The target is prefoldin subunit 4.

Target sequence: MTAPSTKEGVKDVEVEKEDQMRINLFARKNARLLDIREKITEKEKELQNLEDASDELMMGDSDIPVPYQVGETFIHVKEEEAQEIMEKAKERLQEELTKLKTSSETIEGVMTHLKVQLYSKFGDNINLEAE

Starting binder sequence: SRARRRARKRLKEAAAVAREALEEGGLRPKSDEFDRHYQRARRAIAGLEGEDRERFEFLLQELETAWRVAVETGDPEDVEDLAASVAMVEDE

Co-folded model of the target and the binder:
């Protein structure tokens, strides 16, 4: 579900201005939640890639400088420098993931509260479930 | 009703702090001020009953939640979400 909806016909329940505001808020929060979940997935993949690269570096020939991407350009660094750079990148990704996950939990709480309120008033006349 | 007008005023004052922070581009430096206005609004709203209390609590809680998320992440999309929640209060 990308947007909440009301169904016509079972019961003559009038949609007040406050109800429309809650429906709009739910839709906005749901869209943001989906965006956050996508970002979490992307960053988890980046973290796994860094972990794989770090493991590969440990198993490789330590005398050969390794390429490291800076924007569109690669530079070559010593293994110790590469490991340090990757460790700092992992720390940043973990911090970002923690913030995103905390945010998603907060948004889910708002959406759960809105669901209770909207289902209490509209019952089967509204569909707030995500696919 | 004087209580309703006071609660509405306090709610709008909290939103004004958030609006100022958005315009200045820094939420975190305003966190103590926002919390003070949030608490004042919460106390004033607690003095209400019925639909007025329910509506103002809903708006204040959404404002606080959006503030907290925007501060935590710093993400431009969460800042936009806060701006939308501020606008909801401003329309009150």
């Amino acid at each position: 579900m990308t947007a909440p909806s009301t169904k016509e016909g079972v019961k003559d329940v009038e949609v007040e201005k406050e109800d429309q505001m809650r429906i709009n808020l739910f839709a906005r929060k749901n869209a943001r939640l989906l965006d956050i979940r996508e970002k979490i997935t992307e960053k988890e993949k980046e973290l796994q890639n860094l972990e794989d690269a770090s493991d590969e570096l440990m198993m490789g020939d330590s005398d050969i400088p390794v390429p490291y991407q800076v924007g569109e350009t690669f530079i070559h660094v010593k293994e110790e420098e590469a490991q340090e750079i990757m460790e700092k990148a992992k720390e940043r990704l973990q911090e970002e993931l923690t913030k995103l996950k905390t945010s998603s939990e907060t948004i889910e709480g708002v959406m759960t509260h809105l669901k209770v309120q909207l289902y209490s008033k509209f019952g089967d006349n509204i569909n707030l479930e995500a696919e | 009703s004087r209580a309703r007008r006071r609660a509405r005023k306090r709610l709008k004052e909290a939103a004004a702090v958030a609006r100022e922070a958005l315009e200045e581009g820094g939420l975190r430096p305003k966190s103590d001020e926002f919390d003070r206005h949030y608490q004042r609004a919460r106390r004033a709203i607690a003095g209400l009953e019925g639909e007025d209390r329910e509506r103002f609590e809903f708006l204040l809680q959404e404002l606080e939640t959006a503030w907290r998320v925007a501060v935590e992440t710093g993400d431009p999309e969460d800042v936009e979400d806060l701006a939308a929640s501020v606008a909801m209060v401003e329309d009150e």

All structures and outcomes described here come from computation, not from laboratory measurement.

## Mutant 1: F58->M

The substitution F58->M sharply reduces predicted binding. In the starting design, which is the first reference, F58 on binder helix 3 rests against target M21, R22, L25 and L114. The mutant cannot be placed on the target with confidence. Methionine is hydrophobic but flexible, so this largely nonpolar patch may need the broad, rigid face of a phenyl ring.

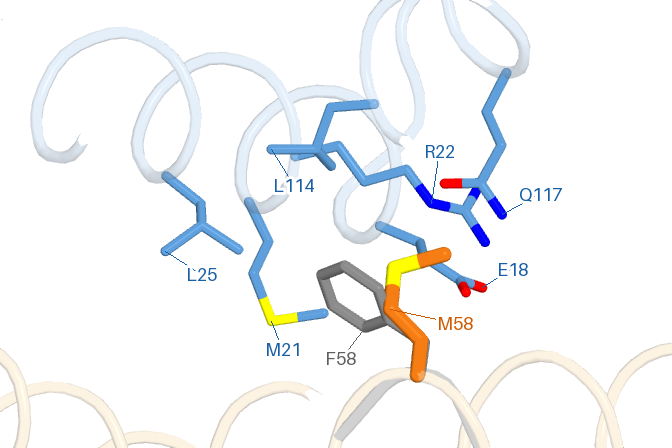
F58->M, overlaid on the reference pose, near target M21, R22, L25 and L114, with the old side chain gray, the new one orange and target residues blue. Only one of the repeated predictions is pictured each time, with dashes for its possible hydrogen bonds; some don't hold up in repeat predictions, and the text doesn't count them.

## Mutant 2: K30->M / E72->D / D81->E

For K30->M / E72->D / D81->E, the predicted effect is strongly negative. In the reference, binder K30 on helix 2 has no lasting target contact, E72 on helix 3 lies against target K99, and D81 on helix 4 forms salt bridges with target R28 and K29, plus a backbone hydrogen bond with R28. Both acids keep their charge but change their reach. No reliable complex emerges, and this mutant cannot separate the three substitutions.

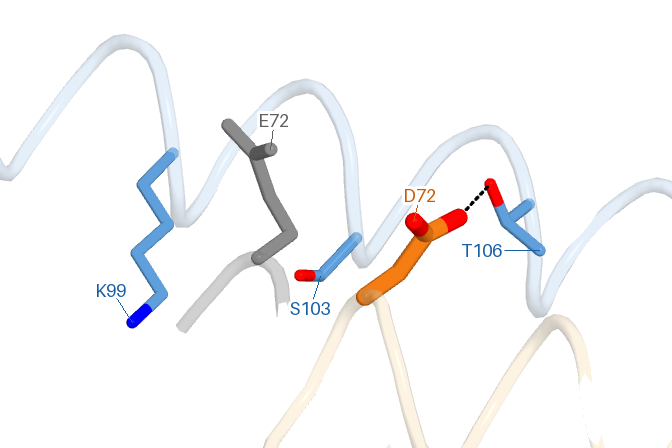
E72->D beside target K99, S103 and T106.

## Mutant 3: D81->E

On its own, D81->E greatly reduces predicted binding, and the binder's placement becomes uncertain. Glutamate extends the acid by one methylene, which may disturb its fit to target R28 and K29 in this sequence background. This substitution could be enough to account for mutant 2.

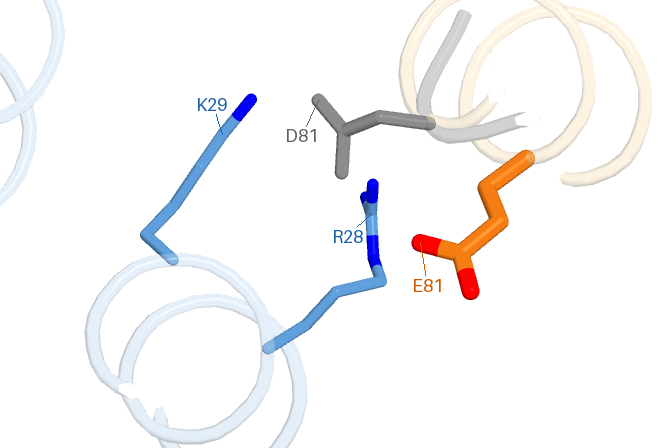
D81->E, overlaid on the reference pose, beside target R28 and K29.

## Mutant 4: E62->Q / V69->T / E77->V

Predicted binding is much reduced by E62->Q / V69->T / E77->V. On binder helix 3, E62 normally touches target L25 and pairs with target R28 and K29, while V69 meets target T106. On helix 4, E77 pairs with target R32 and K39 but sits near the like-charged D35. Together the substitutions remove two negative charges facing a basic surface and make a nonpolar contact more polar. Any of these could contribute, and there is no dependable model of the complex to tell them apart.

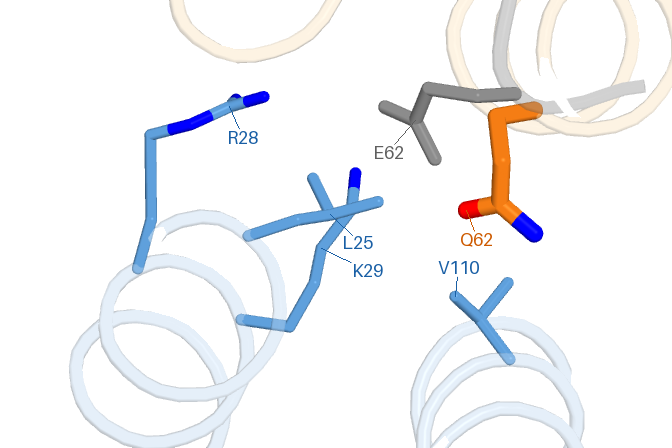
E62->Q, overlaid on the reference pose, near target L25, R28, K29 and V110.

## Mutant 5: E77->P / D81->E / S85->A

With E77->P / D81->E / S85->A, predicted binding is essentially unchanged, and the starting design remains the reference. All three positions lie on binder helix 4. P77 still touches target R32, giving up the salt bridges but also the repulsion from target D35. E81 pairs with target R28 and K29, whereas A85 cannot make the serine's hydrogen bond to R28. Binder E62 and A84 also lose contact with that arginine. The glutamate that is harmful alone is tolerated here, so its effect evidently depends on the surrounding sequence.

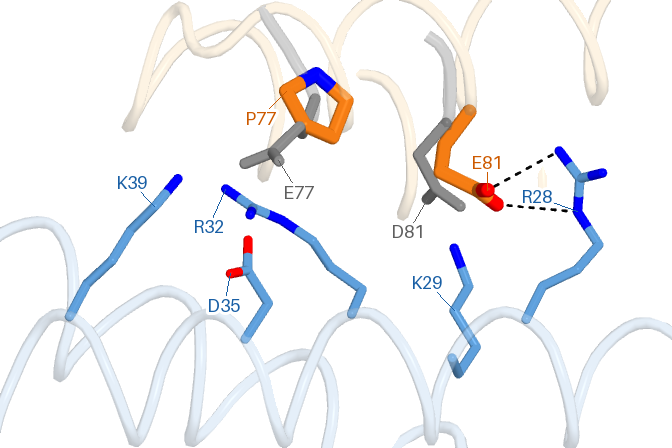
D81->E and E77->P near target R28, K29, R32, D35 and K39.

## Mutant 6: Q61->L / E72->D / D81->E

The combination Q61->L / E72->D / D81->E improves predicted binding and becomes the reference. Binder Q61 on helix 3 has no persistent contact, but leucine there reaches target V110 and H113. D72 only grazes target K99, T102 and S103, and E81 keeps the salt bridges to target R28 and K29.

Elsewhere, binder T65 gains contact with target T106 and binder V69 with target S103. Binder E62, A84 and S85 lose their interactions with target R28, and the binder's own R28 approaches the like-charged target K99. The added nonpolar packing of L61 is a plausible source of the gain, although that substitution is not tested alone.

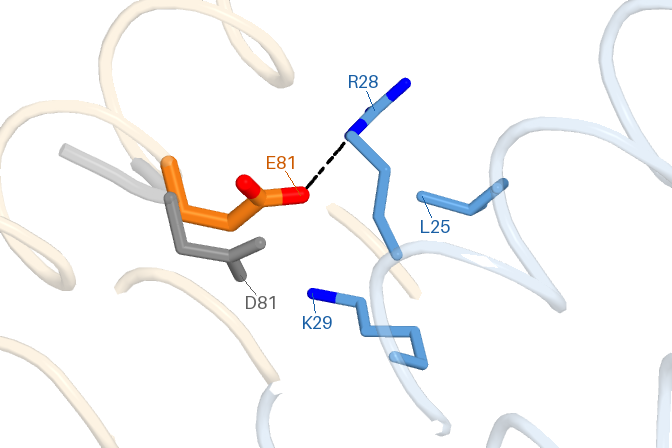
D81->E beside target L25, R28 and K29.

## Mutant 7: E81->S

E81->S has a negative predicted effect. Binder S81 offers a hydrogen bond to target K29 in place of two salt bridges. Binder M88 gains contact with target L25, while F58 loses target M21. A short, neutral side chain probably complements target R28 and K29 less well than an acid does, and E81 is retained.

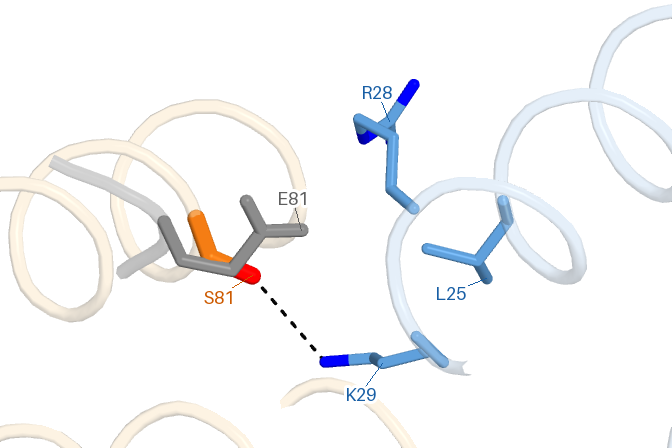
E81->S beside target L25, R28 and K29.

## Mutant 8: E77->K

Predicted binding is improved by the charge reversal E77->K, which is carried into the reference. Binder K77 gives up the glutamate's salt bridges to target R32 and K39 and forms one with target D35, turning a repulsion into an attraction. It lies along R32 despite their shared charge. That cost may be bearable because binder D75 and D78 already supply acids to this region. Binder F58 also trades target M21 for V110, D72 settles against target K99, E81 packs against target R28, and L61 loses target H113, so the benefit may not be purely local.

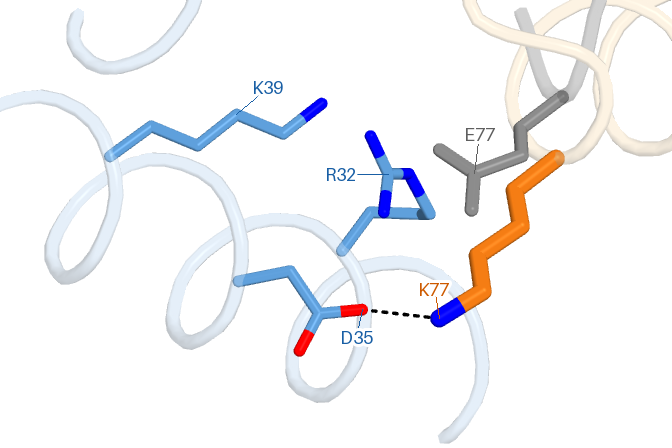
E77->K among target R32, D35 and K39.

## Mutant 9: T65->S

The predicted effect of T65->S is positive, and this mutant takes over as the reference. Binder T65 on helix 3 rests on target T106 and V110, which serine, lacking the methyl group, only brushes. Binder L61 shifts from target V110 to H113, V69 gains target T106, and E81 loses contact with target R32. A smaller residue may let the helix settle differently, but the contacts do not clearly explain the gain.

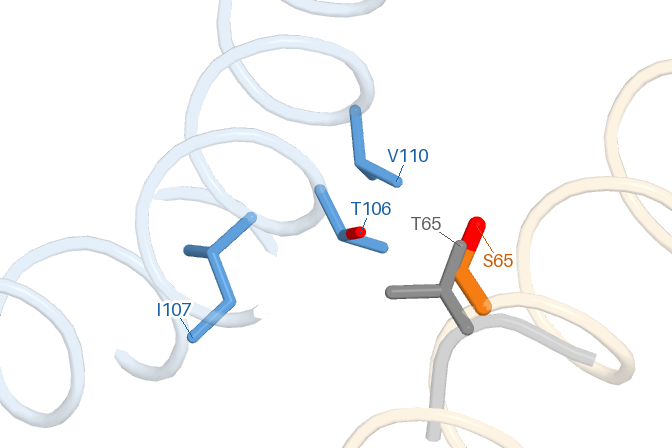
T65->S facing target T106, I107 and V110.

## Mutant 10: D75->E

Although it preserves charge, D75->E strongly reduces predicted binding. From the loop between binder helices 3 and 4, aspartate bridges both target R32 and K39, whereas glutamate holds only R32. Binder L61 gains target V110 and E81 gains target K29, but R55, F58 and M88 lose packing against target E18, V110 and L25, respectively. The shorter acid appears to suit the spacing of the two basic residues, and lengthening it may shift the wider interface.

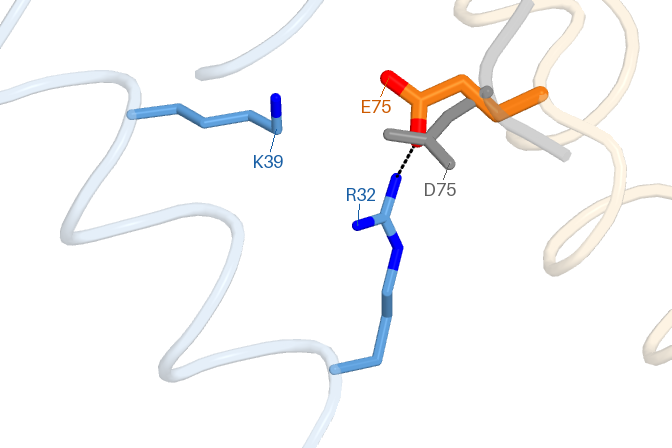
D75->E beside target R32 and K39.

## Mutant 11: K77->Y

Predicted binding falls steeply with K77->Y. Binder Y77 still lies against target R32 and removes the like-charge pairing, but it cannot form the salt bridge with target D35. Binder F58 also loses target V110, and M88 loses target L25. Contact with R32 thus seems insufficient in this background, which supports the inference that lysine helps by pairing with D35.

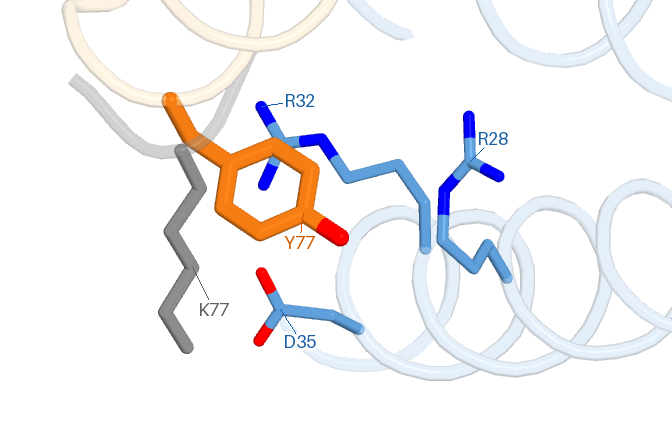
K77->Y near target R28, R32 and D35.

## Mutant 12: R68->H / V69->T / M88->Q

R68->H / V69->T / M88->Q has a large negative predicted effect. In the reference, binder R68 hydrogen-bonds to target T106, V69 nestles against target S103, T106 and I107, and M88 on helix 4 covers target M21 and L25. Histidine has less reach than arginine, and the other two substitutions put polar groups into nonpolar contacts. The mutant has no well-defined bound arrangement, and the loss cannot be assigned to one position.

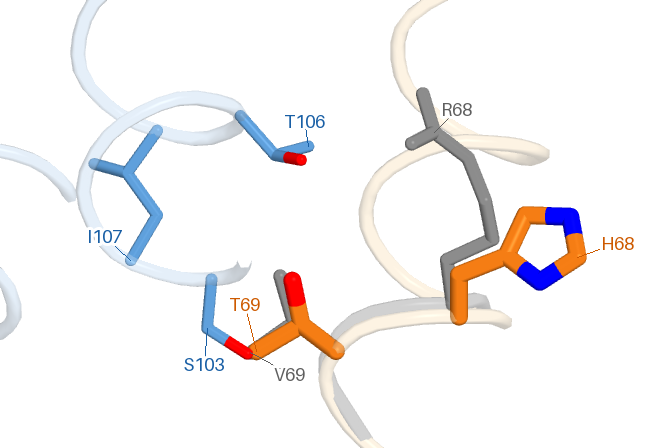
V69->T and R68->H, overlaid on the reference pose, near target S103, T106 and I107.

## Mutant 13: K9->R / S65->A / A84->L

K9->R / S65->A / A84->L leaves predicted binding about the same and is not adopted. Binder position 9 on helix 1 makes no steady contact with either side chain. A65 skims target T106 and V110 as serine does, which suggests that the hydroxyl is dispensable. L84 makes fuller contact with target R28 than alanine does, without a net benefit for the combination.

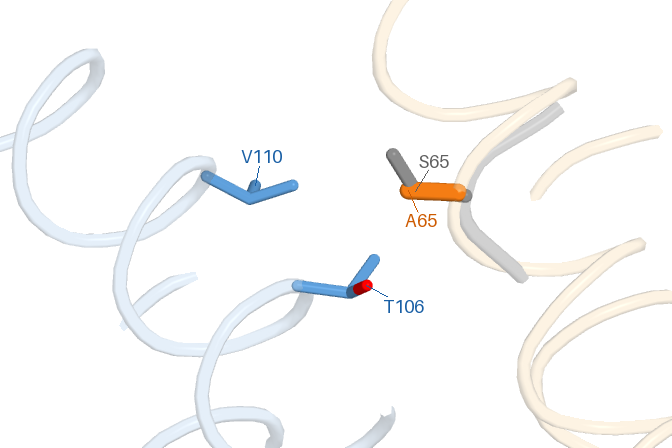
S65->A facing target T106 and V110.

## Mutant 14: E24->R

Predicted binding is effectively unchanged by E24->R, so the reference stands. Neither side chain at this position on binder helix 1 engages the target, which probably explains why a charge reversal is tolerated.

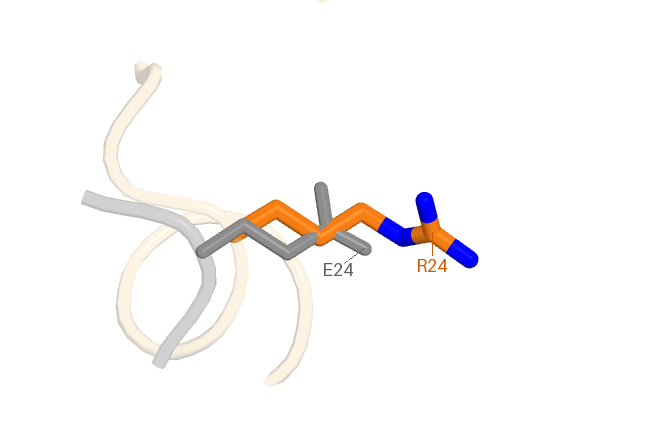
E24->R, with no target residue near enough to be drawn.

## Mutant 15: F58->Y

F58->Y reduces predicted binding by a wide margin. In the reference, binder F58 sits among target L25, V110, H113 and L114. Tyrosine keeps L25 but otherwise lies against target M21 and R22. Binder E54 gains a salt bridge and a backbone hydrogen bond with R22, while E51 approaches the like-charged target E16. The salt bridge from binder E62 to target K29 disappears, as do the contacts of V69 with target S103 and K77 with target R32. The hydroxyl may be hard to bury in this patch, and the methionine result likewise points to a close fit for phenylalanine.

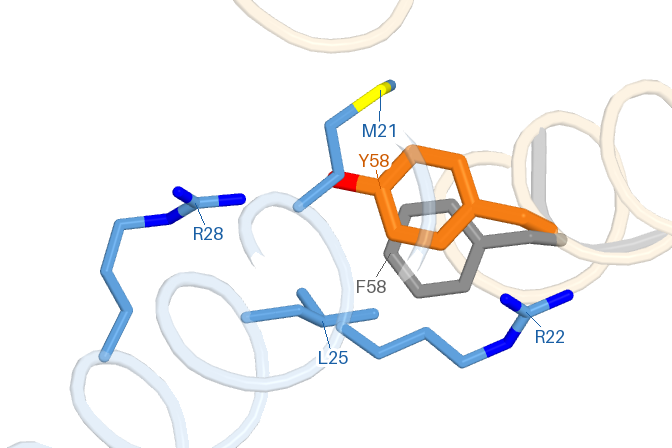
F58->Y, with the reference binder overlaid on the new pose, near target M21, R22, L25 and R28.

## Mutant 16: R55->N / V69->A / T73->S

For R55->N / V69->A / T73->S, predicted binding is severely reduced. All three substitutions shrink side chains on binder helix 3. Asparagine cannot reproduce the salt bridge from R55 to target E18, alanine offers less surface to target S103, T106 and I107, and T73 only lightly touches target L100 and S103 to begin with. The complex is not confidently modelled. The first two changes are the likelier causes, but neither is isolated.

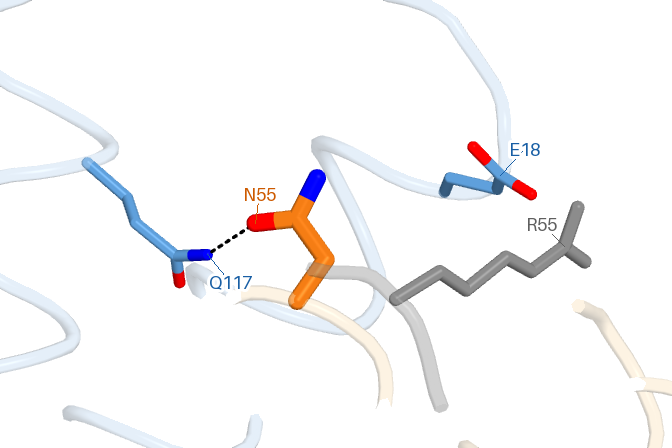
R55->N near target E18 and Q117.

## The resulting design

The best design is mutant 9, which carries Q61->L / T65->S / E72->D / E77->K / D81->E. Its interface is modelled with confidence, and its predicted binding is greatly improved over the start.

Final binder sequence: SRARRRARKRLKEAAAVAREALEEGGLRPKSDEFDRHYQRARRAIAGLEGEDRERFEFLLLELESAWRVAVDTGDPKDVEELAASVAMVEDE

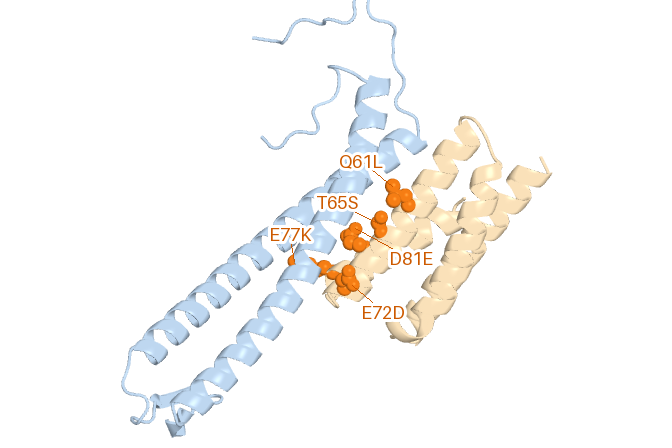
The final complex, with the target pale blue, the binder pale orange and side chains that differ from the start as orange spheres.

The predictions favor a binder that covers the target's nonpolar patch and matches the charges beside it. Phenylalanine at binder position 58 fits target L25, V110, H113 and L114, and both methionine and tyrosine fare much worse. Binder L61, V69 and M88 extend the packing, while R55 pairs with target E18 and R68 hydrogen-bonds to target T106, though the evidence for these five comes from contacts and combined substitutions. Position 65 favors a small residue, serine or possibly alanine.

Along the target's basic stretch, the predictions favor aspartate at binder position 75 for R32 and K39, supported by E62 at K29, D78 at R32 and an acid at 81 for R28. The preferred length at 81 depends on the rest of the sequence. Position 77 favors lysine, which reaches target D35. The changes to avoid are lengthening D75, replacing K77 with tyrosine or E81 with serine, and altering F58. Making V69 smaller or more polar also warrants caution, since every combination that does so sharply reduces predicted binding.